Client: The target is a bacterial Rieske 2Fe-2S domain-containing protein: MSSKRRVRLAAVGDVAEGEGRVIETQGKELALFNVDGTYYVIDNMCAHRGGPLGEGELDGRIVSCPWHDWRWDVTTGANANNPAVKMACFPVTVEQGAIFVDLL

The starting binder is a nanobody: EVQLVESGGGLVQPGRSLTLSCAASGFTFSSGSAGWYRQAPGKQRELVAAISSRRTDYIDSVRGRFTISRDNAKNSIYLQMNSLRPEDTALYYCARFGRGRGGGPGRRYWGQGTQVTVSS

Co-folded model of the target and the binder:
Amino acid sequence: MSSKRRVRLAAVGDVAEGEGRVIETQGKELALFNVDGTYYVIDNMCAHRGGPLGEGELDGRIVSCPWHDWRWDVTTGANANNPAVKMACFPVTVEQGAIFVDLL
Amino acid sequence: EVQLVESGGGLVQPGRSLTLSCAASGFTFSSGSAGWYRQAPGKQRELVAAISSRRTDYIDSVRGRFTISRDNAKNSIYLQMNSLRPEDTALYYCARFGRGRGGGPGRRYWGQGTQVTVSS
């Protein structure tokens, strides 16, 4: 029997539009972003050298890693300059005012 | 008003140590990511040490010699630099990595820098 782990991350409204947040849960570091009212979750550890993407500057759907300015599309996980390089993305659902993520 | 003030630079002989300090006003270091950059004459600015709530990172040439730290009570970050080498000569800057509006490096807060010169 396989199991998905669905985890509550935050309440709707905890992360304002245009903002991101680092959330530590279940032994993982995740970056939660609000892009125009839609929530996205990617791995928080930048693939370059582990900079915390949830602390990065978000411009539209593109976050810049605060350590070395690597740029990532938070909706797809793709690097903005080299789309073959991808961060892990995690499915998000919003139910009853809470934001959930599916972990593998 | 956001201000960052670096201090602790100087002229030292190879093999010696220095401690750089960066005091902030107008914001706090306590929950964010911060780092030390350096820029040698004719070179691009490079991040040499970074700190977040969970991790530190260093470029390979300073790993094991430099240590970044944070003192939340003083709203300051530090760079302990041991076993200094001539190639460490540079203007050293601290920076806080801001959450921001818009992208790009122009929104990062910078200090004026402190000069470290390593020469016999």

Where do they meet?

Consultant: The site includes target strand residues E24, E29 and D69, helical E55, and loop residues R49, P66, W67 and H68. Numbering is sequential along each chain, with no antibody scheme. All structures and outcomes here are computed rather than measured.

Client: Is the first trial, G32→E/S33→T in CDR1, a gain or a loss for binding?

Consultant: A predicted loss. Binder S33 hydrogen-bonds to target E55 and W67, while G32 grazes that glutamate. The variant cannot be placed reliably, and neither edit can be blamed alone.

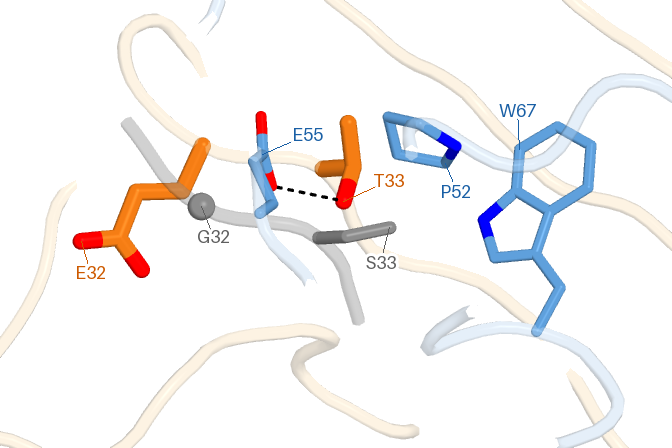
G32→E/S33→T beside target P52, E55 and W67, with old side chains gray, new ones orange and target residues blue. Throughout, dashed lines are the polar contacts of just the one model drawn; some don't hold up in repeat predictions, and the text doesn't count them.

Client: Does binding survive R99→Q/G103→T in CDR3 intact?

Consultant: Yes, and it is predicted to improve. Like arginine, glutamine hydrogen-bonds to the backbone of target G20 and G54 and rests against E55. Threonine gives up glycine's faint touch on target E57. These contacts don't explain the gain, but both edits enter the parent sequence.

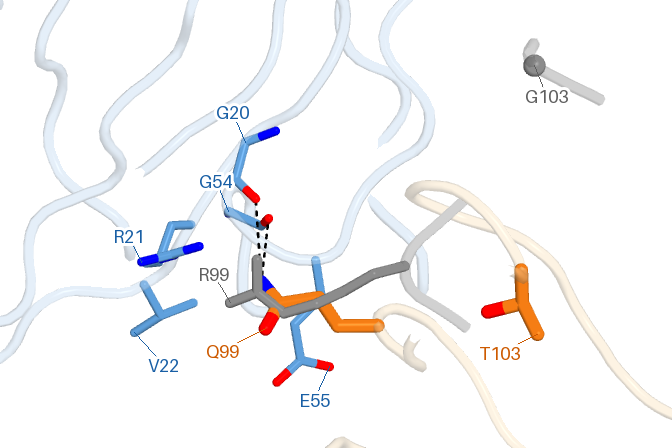
R99→Q/G103→T with target G20, G54 and E55, the old binder overlaid on the new pose.

Client: Would S52→V in CDR2 disrupt binding?

Consultant: Yes, modelled binding is disrupted. The serine lies against target W67, and with valine there is no dependable pose to interpret.

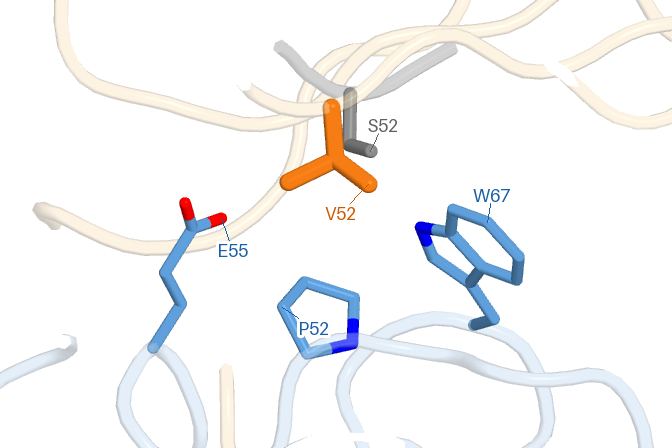
S52→V near target P52, E55 and W67.

Client: What is the net effect of S33→I?

Consultant: A large net loss in predicted binding. Serine hydrogen-bonds to target E55 and W67, whereas the isoleucine variant has no trustworthy placement. A small polar side chain probably suits this spot.

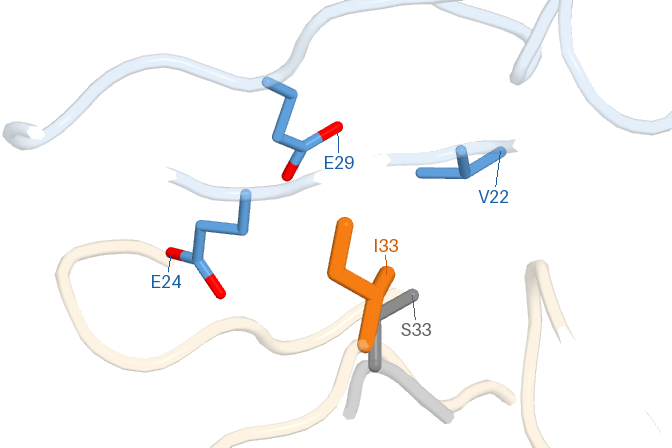
S33→I with target V22, E24 and E29, the old binder overlaid on the new pose.

Client: Assess whether F29→D in CDR1 damages binding.

Consultant: It doesn't; predicted binding improves. Neither residue keeps a lasting target contact, so the benefit may be indirect. Elsewhere, binder R55 now nestles against target G50. The edit joins the parent sequence.

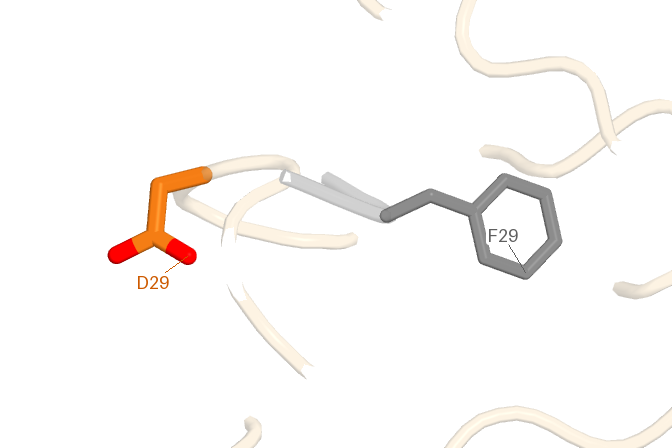
F29→D, the old binder overlaid on the new pose, with no target residue near enough to draw.

Client: In your view, is S53→Y in CDR2 a gain or a loss?

Consultant: Seemingly a loss, as modelled. Tyrosine reaches target V22, E29 and E55, but target E24 loses both the serine's hydrogen bond and its salt bridge with binder R54. Those polar links may outweigh the added surface.

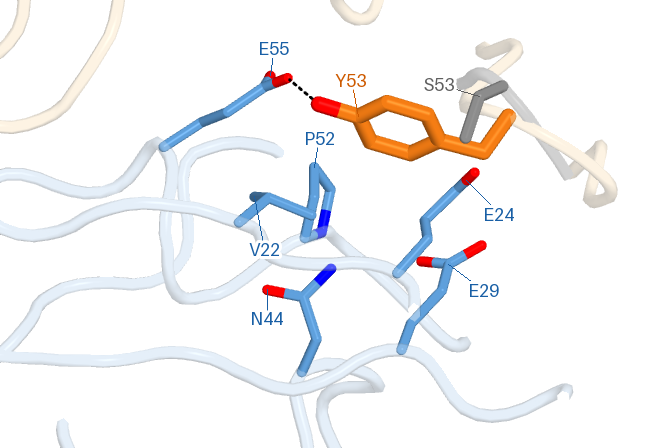
S53→Y among target V22, E24, E29 and E55.

Client: Does binding survive G106→N in CDR3?

Consultant: Yes, and it is predicted to improve greatly. Glycine only skims target E55, G56 and E57. Asparagine hydrogen-bonds to the backbone of target G20, G54 and G56 and packs against E55 and G56. Its amide can both donate and accept hydrogen bonds, which likely suits the accessible backbone around these glycines. The parent sequence takes this edit.

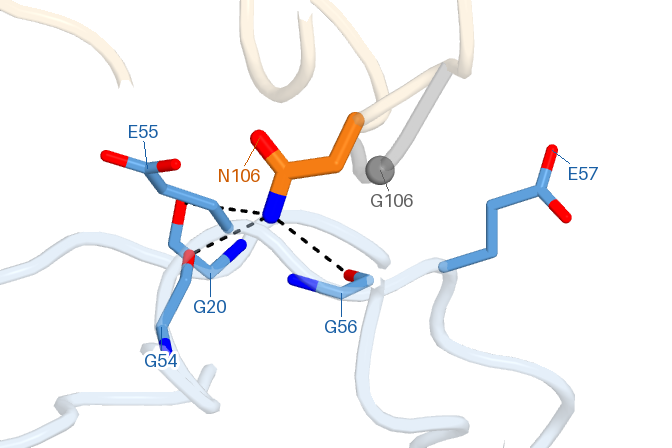
G106→N with target G20, G54, E55, G56 and E57.

Client: Would S52→V disrupt binding in this updated parent sequence?

Consultant: Yes, predicted binding is disrupted again. Valine keeps the contact with target W67 and adds P52. However, binder Y37 loses its hydrogen bond to the target P66 backbone, and binder R54 loses its bridge to target E24 and its packing against E29. The branched side chain may shift the binder's seating.

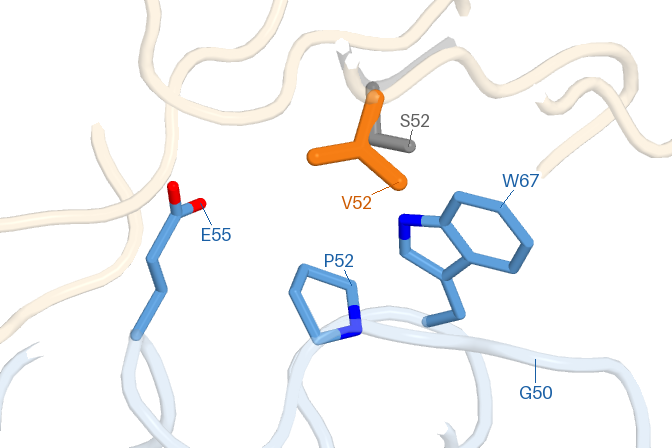
S52→V beside target G50, P52, E55 and W67.

Client: What is the net effect of Y58→W/T103→Y, in CDR2 and CDR3?

Consultant: A net loss in computed binding. Binder position 58 keeps its backbone hydrogen bond to target R49, and position 103 still just brushes target E19. Binder Q99 even gains a hydrogen bond to target R21, so the contacts leave this loss unexplained.

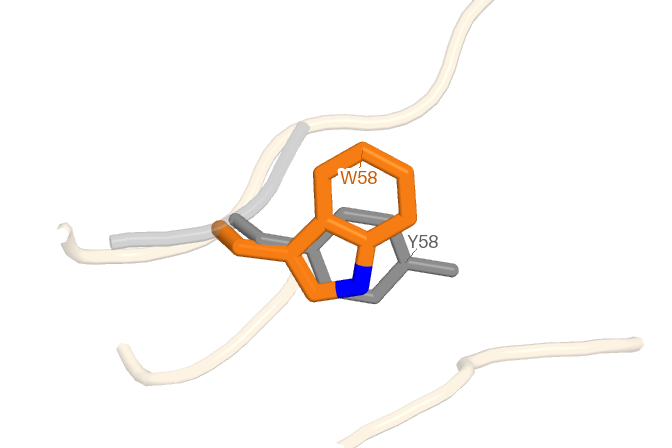
Y58→W, with no target residue near enough to draw.

Client: Assess whether A50→L in CDR2 damages binding.

Consultant: It does; predicted binding suffers. Both side chains sit against target W67, but with leucine, binder L47 loses that ring. Binder Y37 and Y58 also lose their hydrogen bonds to target P66 and R49, respectively. The extra bulk probably crowds this patch.

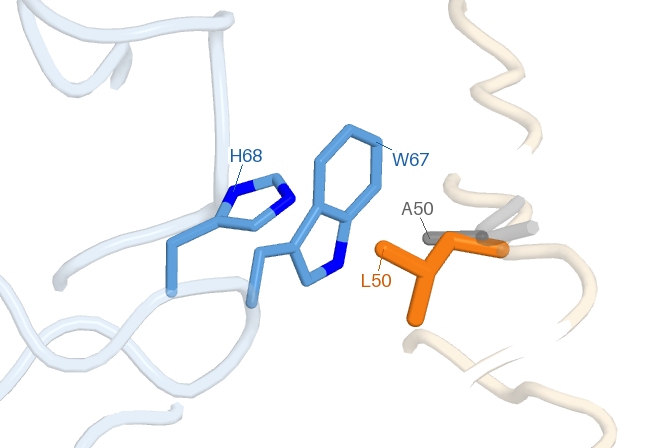
A50→L beside target W67 and H68.

Client: Is N106→H a gain or a loss?

Consultant: A predicted loss. Asparagine's hydrogen bonds to the target glycines vanish, and histidine merely grazes target R21. Binder Y37 and F97 also lose contacts with target P66, despite new contacts elsewhere. A ring seems unable to stand in for the compact amide.

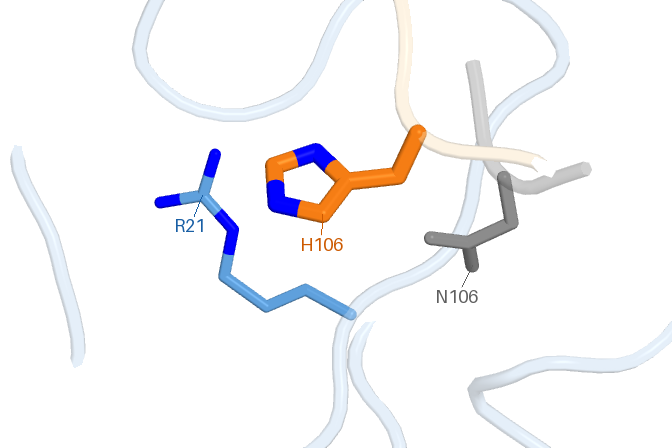
N106→H with target R21, the old binder overlaid on the new pose.

Client: Does binding survive G32→Y/D57→L, in CDR1 and CDR2, intact?

Consultant: No, it weakens sharply in the prediction. Tyrosine, like glycine, hardly reaches target E55. Leucine still lies against target R49 and W67 but cannot form aspartate's salt bridge to R49, and binder Y58 loses its bond to that arginine too. Losing these links is a plausible cause, though the edits aren't separated.

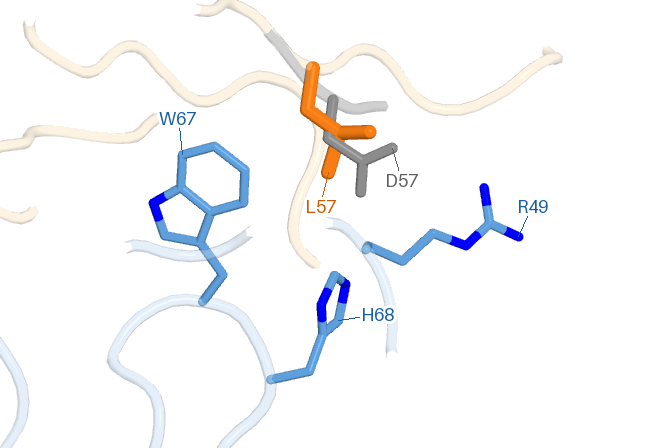
D57→L with target R49, W67 and H68.

Client: Would G104→D in CDR3 disrupt binding?

Consultant: Yes, predicted binding is severely disrupted. Glycine's backbone hydrogen-bonds to target E19, while aspartate holds no stable contact. Binder N106, Y37 and F97 also lose links to target G20, P66 and W67, respectively. The loop may need glycine's flexibility, or target E19 may repel the new acid.

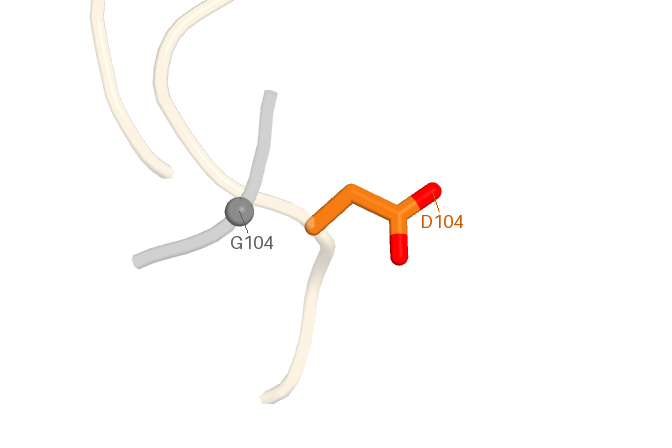
G104→D, the old binder overlaid on the new pose, with no target residue near enough to draw.

Client: What is the net effect of R55→Y/D57→P in CDR2?

Consultant: A net loss in expected binding. Tyrosine stays against target M45 but gives up arginine's salt bridge to target E29 and hydrogen bond to the G50 backbone. Proline retains target W67 but loses R49, as does binder Y58. Packing alone seems a poor substitute for the charge pairs, though either edit could be responsible.

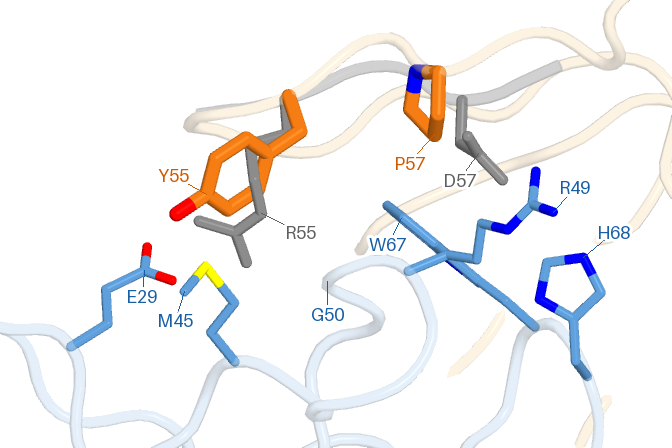
R55→Y/D57→P with target E29, M45, R49, G50 and W67.

Client: Assess whether N106→Y damages binding.

Consultant: It does; modelled binding suffers. Tyrosine leans on target R21 instead of bonding to the glycine backbones, and binder F97 leaves target P66 and W67. As with histidine, a ring appears ill suited here, even though new polar links form elsewhere.

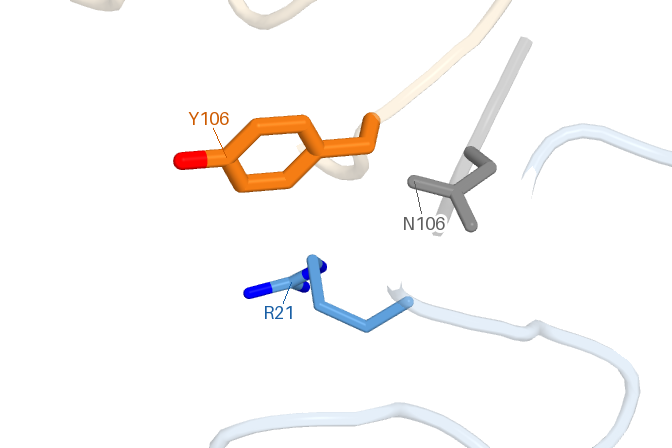
N106→Y with target R21, the old binder overlaid on the new pose.

Client: Is D57→E/F97→R, in CDR2 and CDR3, a gain or a loss?

Consultant: A large predicted loss. Glutamate preserves the salt bridge to target R49 but no longer packs against it. Arginine gains a bridge to target E57 and a hydrogen bond to the E55 backbone, yet gives up phenylalanine's contact with target W67. Binder L47 loses that tryptophan too. The new polar links may not repay the lost packing, but neither edit is isolated.

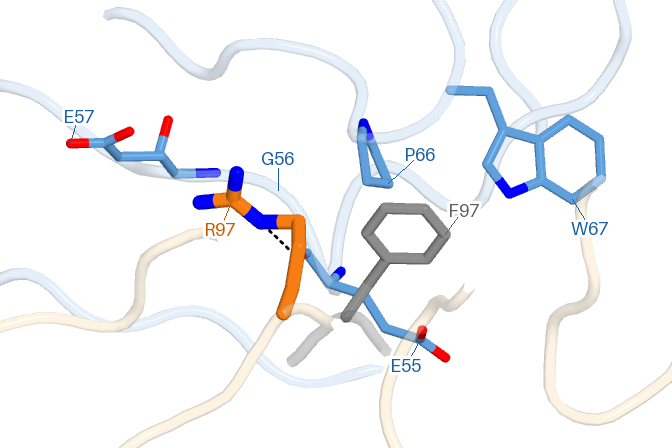
F97→R among target E55, G56, E57, P66 and W67.

Client: Does binding survive S33→P/R54→H, in CDR1 and CDR2, intact?

Consultant: No, it is predicted to weaken greatly. Proline rests against target P52, E55 and P66, but lacks serine's hydroxyl and backbone NH, and the hydrogen bonds to E55 disappear. Histidine still contacts target E24 and E29, without arginine's salt bridges. Binder N106 also loses its bonds to target G20 and G54. Either edit could drive the decline.

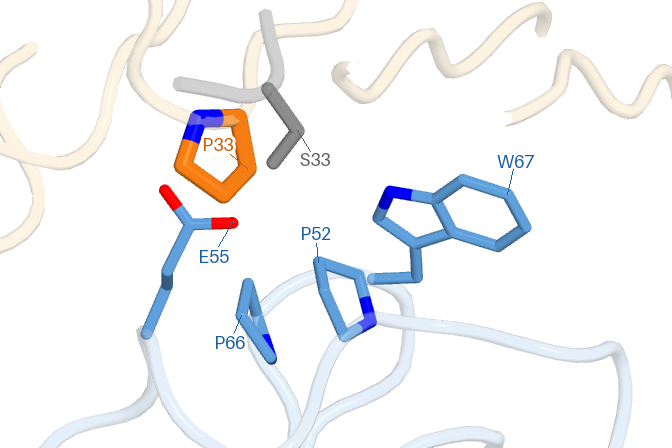
S33→P with target P52, E55, P66 and W67.

Client: Which design comes out best overall?

Consultant: The one carrying F29→D/R99→Q/G103→T/G106→N. It is predicted to bind far better than the start, with a confidently modelled interface: EVQLVESGGGLVQPGRSLTLSCAASGFTDSSGSAGWYRQAPGKQRELVAAISSRRTDYIDSVRGRFTISRDNAKNSIYLQMNSLRPEDTALYYCARFGQGRGTGPNRRYWGQGTQVTVSS

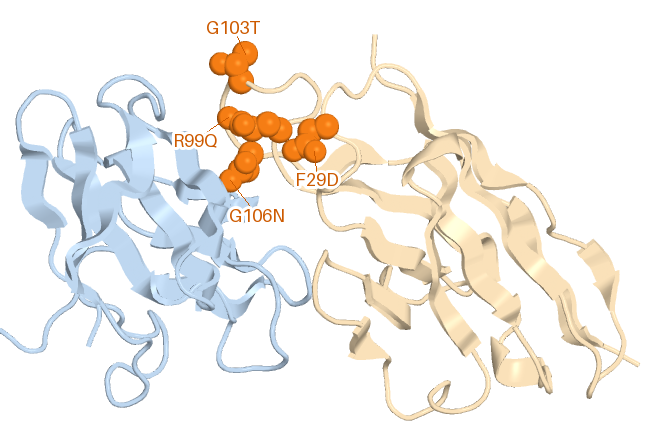
The final complex, with the target pale blue, the binder pale orange and side chains that differ from the start as orange spheres.

Client: What does this target want from a binder?

Consultant: The predictions favor a compact amide at binder position 106, bonding to the backbone of target G20, G54 and G56, with glycine at 104 beside target E19. Around target W67, they favor the binder's hydrophobic L47 and F97 alongside small A50 and S52.

The favored design also matches charges: binder R54 and R55 face the target's E24 and E29 patch, binder D57 pairs with target R49, and binder R108 with target D69. Binder S33 and S53 offer small hydrogen-bonding groups to target E55 and E24, while binder Y37 and Y58 bond to target P66 and R49.

The predictions argue against rings at binder position 106, aspartate at 104, and added bulk at 33, 50, 52 or 53. Paired edits suggest, less firmly, keeping the CDR2 salt bridges and F97. Here, a new contact is seldom expected to help when it costs established ones.